# Editing a helical minibinder against a DUF4825 protein

The target is a DUF4825 domain-containing protein from Solibacillus, and the sequence used may be just one domain of it.

Target sequence: MKQSIKIILSIAIVLGIYYIWNQYEMYKISKELNEVSFVDSRDLTKVTVAKYPANDSSVSYNMDEVKELYRLLETMPTESVRKGKETTSNYQIKFSDKALMKSITYTIYDNDIVKREQDATAVMTSGYLKLKEPFDRTLLEEWIKKYE

The binder has 65 residues, forming two helices joined by a loop.

Starting design: FLLLYLAYLNLEKMRKRIQVYKDNQHLMPPEDRKLFLRVDREFQRQERIHREVTAAAEAAAHAAN

Predicted structure:
């Protein structure tokens, strides 16, 4: 009887450790899966930068400018998080292909949260990222002014 | 056995998400498809580990009688 209680307690401890390990492994898999793209960045030919709630926006079809801004956003030091707090004040940067069938959208909130959305028509995915370093939003303000 | 059920629910949720990616793999650029296939293999490994842990826990609980 005393031996059986020790065995059951040992099982409970091992299962607790397994559950914590499982949570961590699922987090790692989710992070890697968020990096998978259904949209080839080389197909992106248009970018729209919008500021909310002011509703100011600008558009560029210049491939060099589209590519450069996408690279900047893609390379931001971030980590994946399960949920992010969405603020009403934000910047939305949408990259679209020539046919307007595919898009990648970054939403930069007033805190350290960024939402990345992919729309490949047949599939739409989204995920939240937490910025490890402050993002310079004045770049986005200059962008909007430049292409008014 | 609640913890095993909670882990099972986590795995099922991820499986559904991975299936959406798998059904749409033809849309992926080649480098992204390679990444996805690696992620899918790792998830399949986690599913196998869960089945093994469940079987071991059931066997150990039976032995405790």
């Amino acid at each position: 009887m005393k031996q059986s209680i020790k065995i059951i307690l040992s099982i409970a401890i091992v299962l607790g450790i397994y559950y914590i390990w499982n949570q961590y492994e699922m987090y790692k898999i989710s992070k890697e899966l968020n990096e998978v793209s259904f949209v080839d960045s080389r197909d992106l030919t248009k970018v729209t930068v919008a500021k909310y709630p002011a509703n100011d926006s600008s558009v560029s079809y210049n491939m060099d400018e589209v590519k450069e801004l996408y690279r900047l956003l893609e390379t931001m030091p971030t980590e994946s998080v399960r949920k992010g707090k969405e603020t009403t004040s934000n910047y939305q940067i949408k990259f679209s292909d020539k046919a307007l069938m595919k898009s990648i959208t970054y939403t930069i909130y007033d805190n350290d949260i960024v939402k990345r959305e992919q729309d490949a028509t047949a599939v739409m995915t989204s995920g939240y990222l937490k910025l490890k370093e402050p993002f310079d939003r004045t770049l986005l303000e200059e962008w909007i002014k430049k292409y008014e | 056995f609640l913890l095993l059920y909670l882990a099972y629910l986590n795995l099922e949720k991820m499986r559904k998400r991975i299936q959406v990616y798998k059904d749409n793999q033809h849309l992926m650029p080649p480098e992204d498809r390679k990444l996805f296939l690696r992620v899918d293999r790792e998830f399949q490994r986690q599913e196998r580990i869960h089945r093994e842990v469940t079987a071991a826990a059931e066997a150990a609980a039976h032995a405790a009688n």

The site follows a long target helix, past L15, Y18, M26, I29 and L33, into a loop running from V36 to D40, with V123 and T125 nearby. All structures and outcomes here come from a structure prediction model and are untested by experiment.

Each variant is made from the working design, the best so far, and compared with it. Edits always refer to binder positions.

## L3H + K13E + R17E

This variant ranks higher and becomes the working design. In the first helix, H3 keeps leucine's contacts with target L15 and Y19 and adds G16. E17 gives up arginine's hydrogen bonds to target S30 and N34 but stays against L33. E13 grazes target R82, so replacing a positive charge with a negative one may help, though no edit is isolated.

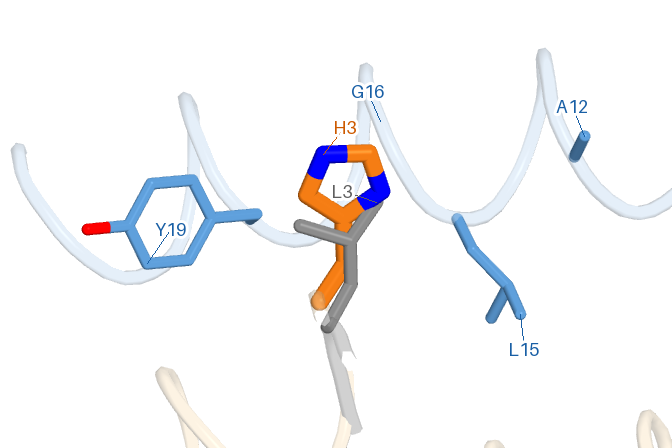
L3H beside target A12, L15, G16 and Y19, with the old side chain gray, the new one orange and target residues blue. Throughout, dashed lines are the polar contacts of just the one model drawn; the text goes by what most predictions agree on, which may be fewer bonds.

## Y21K + F43E

The pair ranks far lower, and the model cannot place the binder confidently. Y21 had covered target L33, V36, F38 and T125, while F43 lay against target M26 and I29. Charged side chains probably make poor substitutes for rings on these largely nonpolar patches.

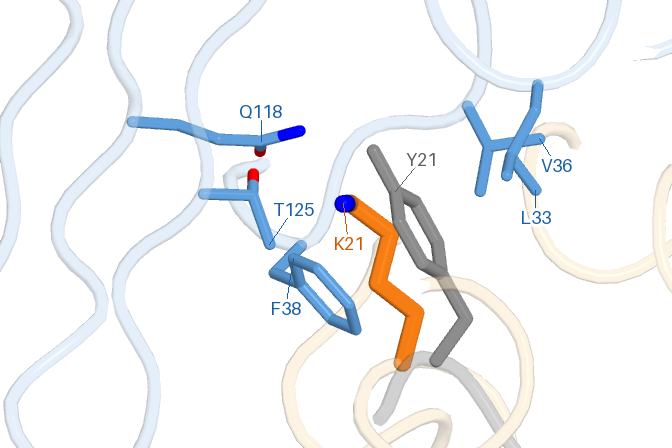
Y21K laid onto the earlier design's pose, near target L33, V36, F38 and T125.

## H3L + N10Q + E17R + L27Y

These edits rank worse. L3 loses target G16, and the longer Q10 hydrogen-bonds to target Q23 but no longer to N22. Y27 meets target F38, as leucine did. R17 recovers its hydrogen bonds to the target, a reminder that restoring such bonds does not ensure a better design.

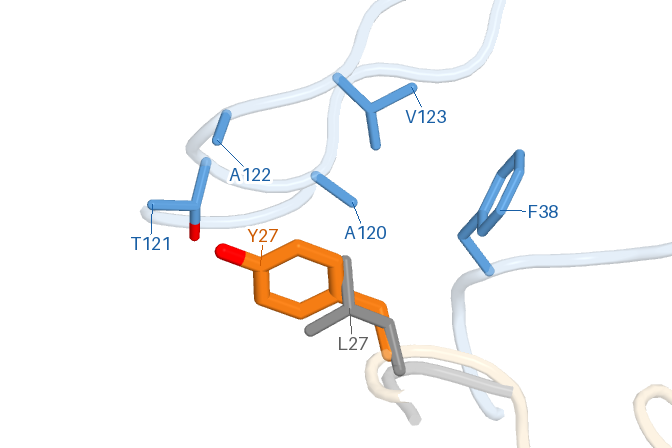
L27Y near target F38, A122 and V123.

## P29L + D32S

This pair is predicted to stabilize the complex and is carried forward. Proline, in the binder's loop, touched only target D40 and has no backbone NH to donate. L29 forms a backbone-to-backbone hydrogen bond with target S37 and rests against S37, F38 and D40. S32, in the second helix, keeps aspartate's bond to the target S37 backbone and adds contact with V36. A closer fit between the loops is the likely benefit.

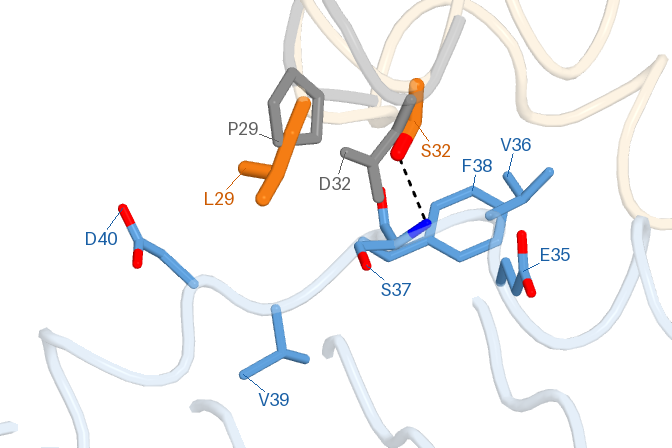
P29L + D32S beside the target segment from E35 to D40.

## L11I + Y21N + L29I + V53L

The variant scores below the working design. The binder shifts, and its H3 leaves the target. N21 is smaller than tyrosine and loses target V36 and T125, while I29 keeps the backbone bond but loses target F38. I11 still meets target M26, and L53 adds target N22 to Y18. Thinner coverage around the target loop may explain the decline.

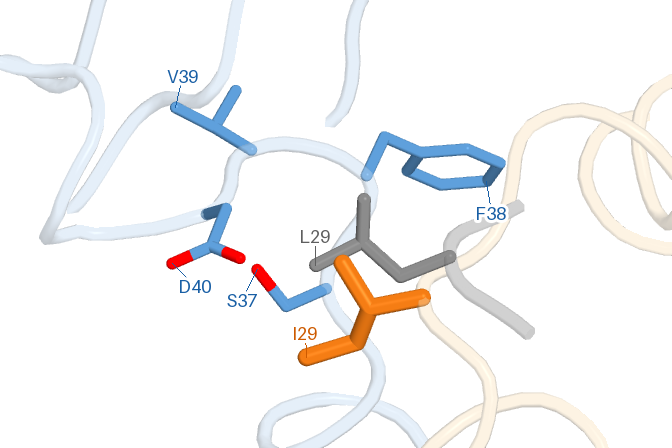
L29I beside target S37, F38, V39 and D40.

## L27F + F36H + A57G

This combination ranks much worse, with no reliable placement of the binder. The original side chains made nonpolar contacts with the target: L27 with F38 and V123, F36 with L33, and A57 with L15. Histidine adds polarity and glycine tends to weaken helices, so either could contribute, as could the bulk of F27.

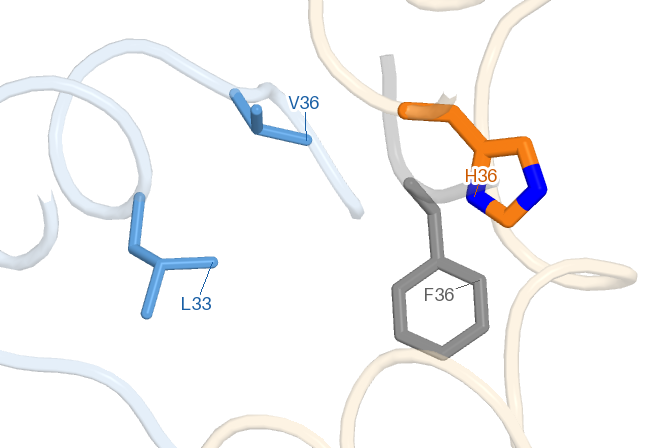
F36H near target L33 and V36.

## N10Y + E58I

The ranking is essentially unchanged, so the working design stays. Y10 exchanges hydrogen bonds to target N22 and Q23 for packing against Q23, M26 and R82, apparently an even trade. Position 58 has no lasting target contact with either side chain.

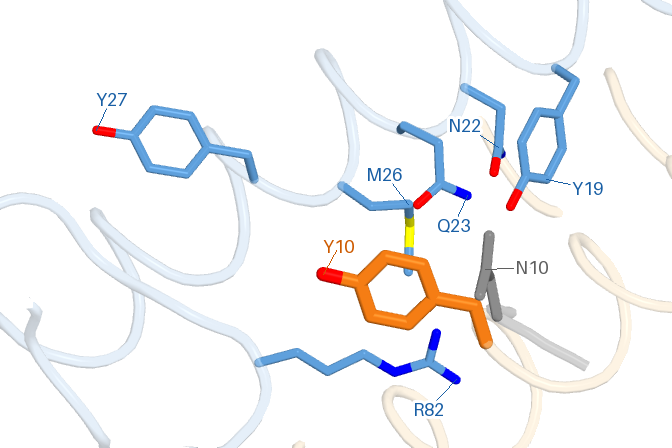
N10Y among target N22, Q23, M26 and R82.

## I18N + V39P + A57Y

These edits are predicted to be very harmful, leaving the binding arrangement uncertain. I18 had contacted target L33, V39 target E32, and A57 target L15. Proline in the middle of a helix is a plausible culprit, but a polar residue at 18 or a large ring at 57 could also matter.

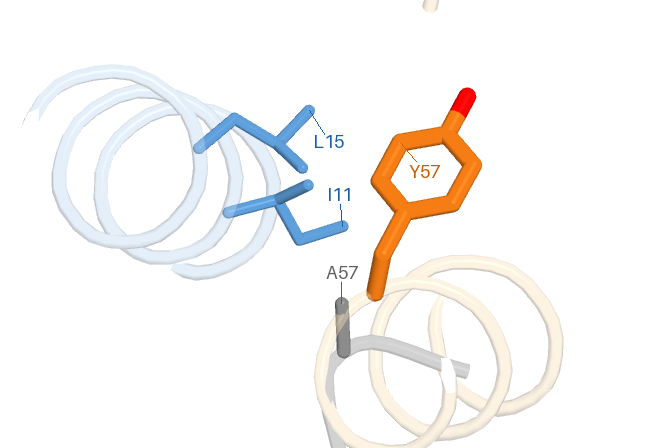
A57Y near target I11 and L15.

## N10Y + I18Y + L27W

The trio scores far below the working design. Y10 packs as it did when tolerated, which directs suspicion to the other rings. Y18 only brushes target L33, and W27 keeps target F38 but swaps V123 for A122. Binder L29 also loses target F38. These sites may lack room for aromatics.

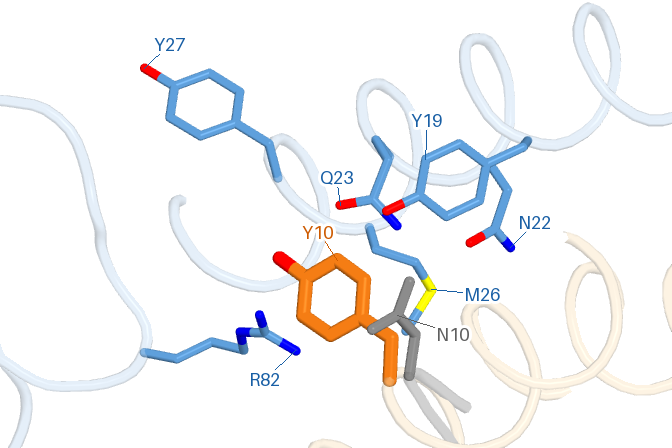
N10Y with target Q23, M26 and R82 among its neighbours.

## L11M + I18V + F36N + V39L

The model predicts that these edits strongly destabilize the complex. M11 makes only glancing contact with target M26, as does V18 with target L33. N36 loses phenylalanine's hold on target L33, although L39 now reaches that residue. Looser nonpolar packing along the target helix is a reasonable explanation.

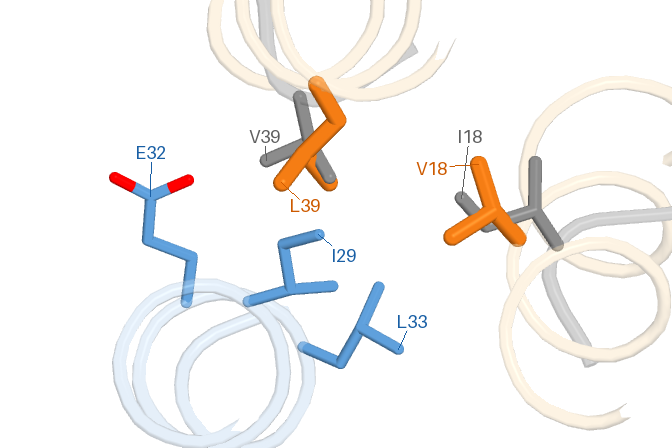
V39L + I18V around target I29, E32 and L33.

## V20W + Q46I

This variant ranks lower. W20 settles against target F38, V123, M124 and T125, where valine had only slight contact, and I46 adds target I29. However, binder Y21, L29 and F43 lose target T125, F38 and I29, respectively. The new contacts may come at the expense of established ones.

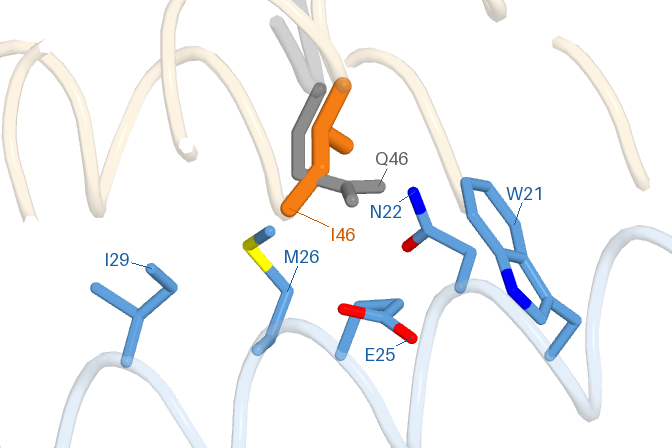
Q46I near target W21, E25, M26 and I29.

## H3L + E17R + V20W + E58I

The result ranks worse than the working design. L3 loses target G16, while R17 regains its bonds to target S30 and N34. W20 meets target F38 and V123, and binder Y21 again loses target T125, suggesting that the rings compete. I58 stays clear of the target.

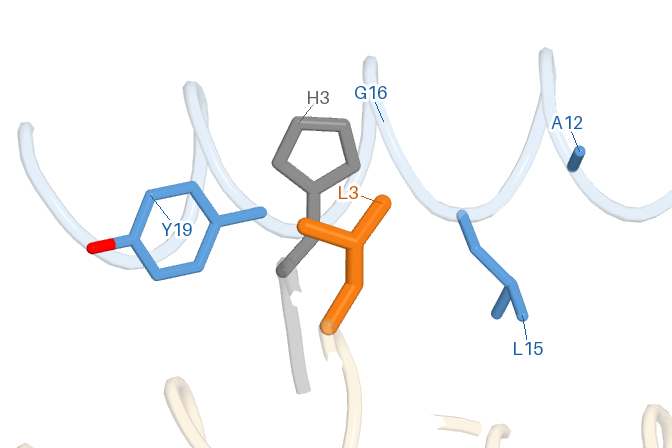
H3L beside target A12, L15, G16 and Y19.

## E13N + M28R

A large fall in rank follows, and the model finds no convincing arrangement. In the working design, E13 forms a salt bridge with target R82, and M28 lies against target V36 and F38. Removing that charge pair and bringing arginine to a hydrophobic patch could both be costly.

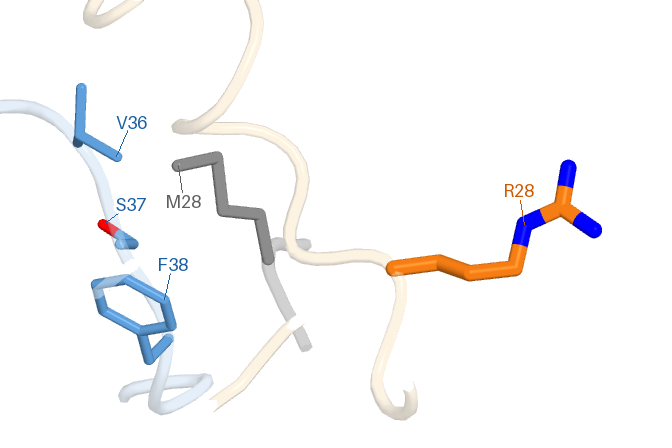
M28R laid onto the earlier design's pose, beside target V36, S37 and F38.

## H3L + E17R + V20F + K22R

These edits are predicted to be harmful. F20 reaches target V123, binder L29 loses target F38, and position 22 remains outside the interface. L3 and R17 behave as before. Every variant restoring both has ranked lower, which hints that H3, E17 or both are useful, although other edits always came along.

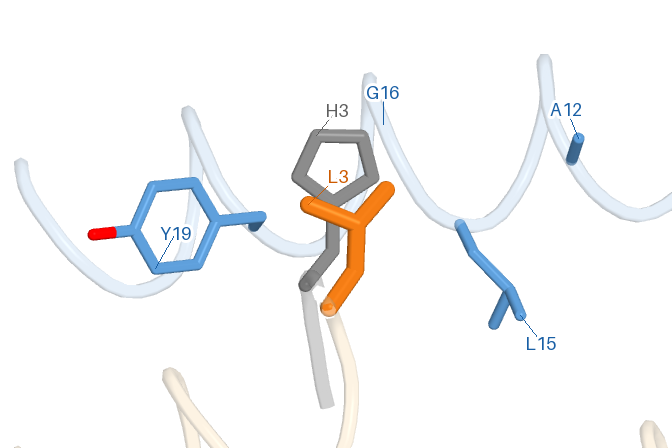
H3L and the neighbouring target residues L15, G16 and Y19.

## F43Y + A57E + A61D

The set is predicted to be harmless but brings no gain, and is not kept. Y43 loses target M26 and only skims I29. E57 still contacts target L15, and D61 stays marginal beside target I11. The contacts do not explain why reduced packing at 43 costs so little.

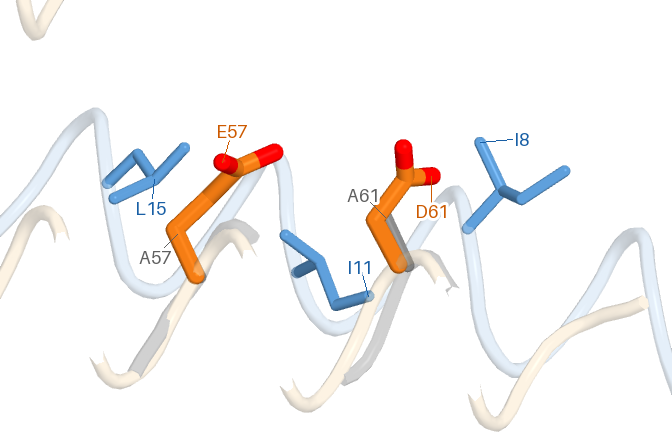
A57E + A61D near target I8, I11 and L15.

## L29I + S32G + Q46M + V53T

This variant scores below the working design. I29 again loses target F38, and G32 lacks the hydroxyl that bonded to the target S37 backbone. M46 trades target W21 for N22 and I29, while T53 stays on target Y18. A poorer fit to the target loop may be responsible.

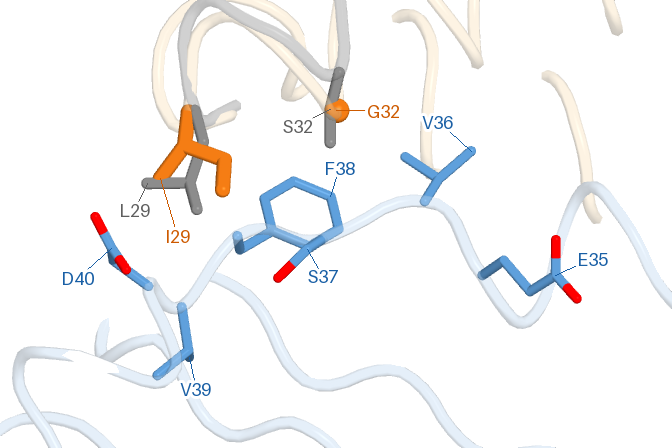
L29I + S32G beside the target segment from E35 to D40.

## Y8K + L9Q + N10Y + E42S

The variant ranks better and becomes the working design. S42 keeps contact with target I29 while removing a negative charge close to target E25. Y10 covers target Q23, M26 and R82, Q9 brushes R82, and K8 makes no persistent contact. Binder Q46 gains a hydrogen bond to target N22. Since N10Y brought no gain earlier, relief of charge repulsion is an appealing explanation, though unproven.

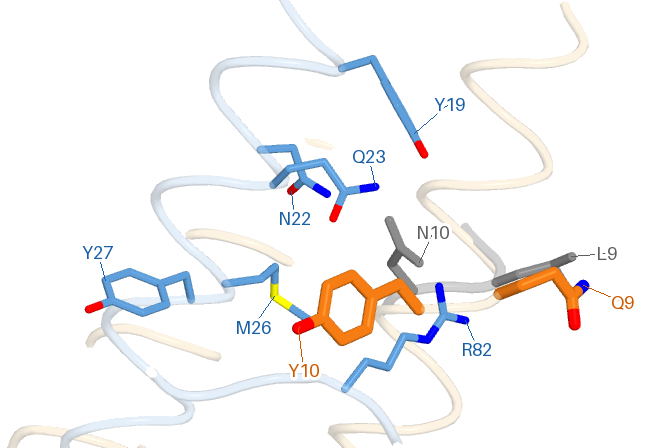
N10Y + L9Q near target Q23, M26 and R82.

## The resulting design

The best design overall carries L3H + Y8K + L9Q + N10Y + K13E + R17E + P29L + D32S + E42S. It ranks far above the start, and its interface is predicted with confidence.

Final design: FLHLYLAKQYLEEMRKEIQVYKDNQHLMLPESRKLFLRVDRSFQRQERIHREVTAAAEAAAHAAN

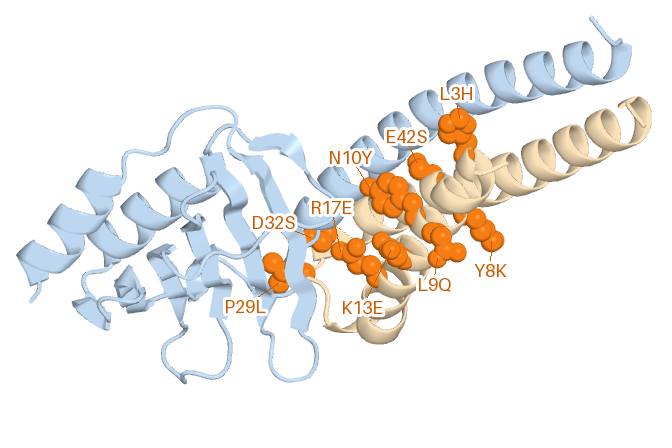
The final complex, with the target pale blue, the binder pale orange and side chains that differ from the start as orange spheres.

## What this target wants from a binder

The predictions favor nonpolar coverage of target M26, I29, L33, V36 and F38. The binder supplies it through L11, M14, I18, L27 and M28, with aromatic rings at 21, 36 and 43. At the target loop, they favor leucine at 29, offering a backbone hydrogen bond to target S37 and packing against F38, together with serine at 32.

Around this core, the preferred designs have glutamate at 13 facing target R82, a small neutral residue at 42 near target E25, and H3 with E17. Position 10 accepts asparagine or tyrosine. Because edits came in groups, each preference is an inference.

The predictions argue against charged or polar replacements in the nonpolar core, large rings at 18, 20 and 27, isoleucine at 29, and proline or glycine within the second helix.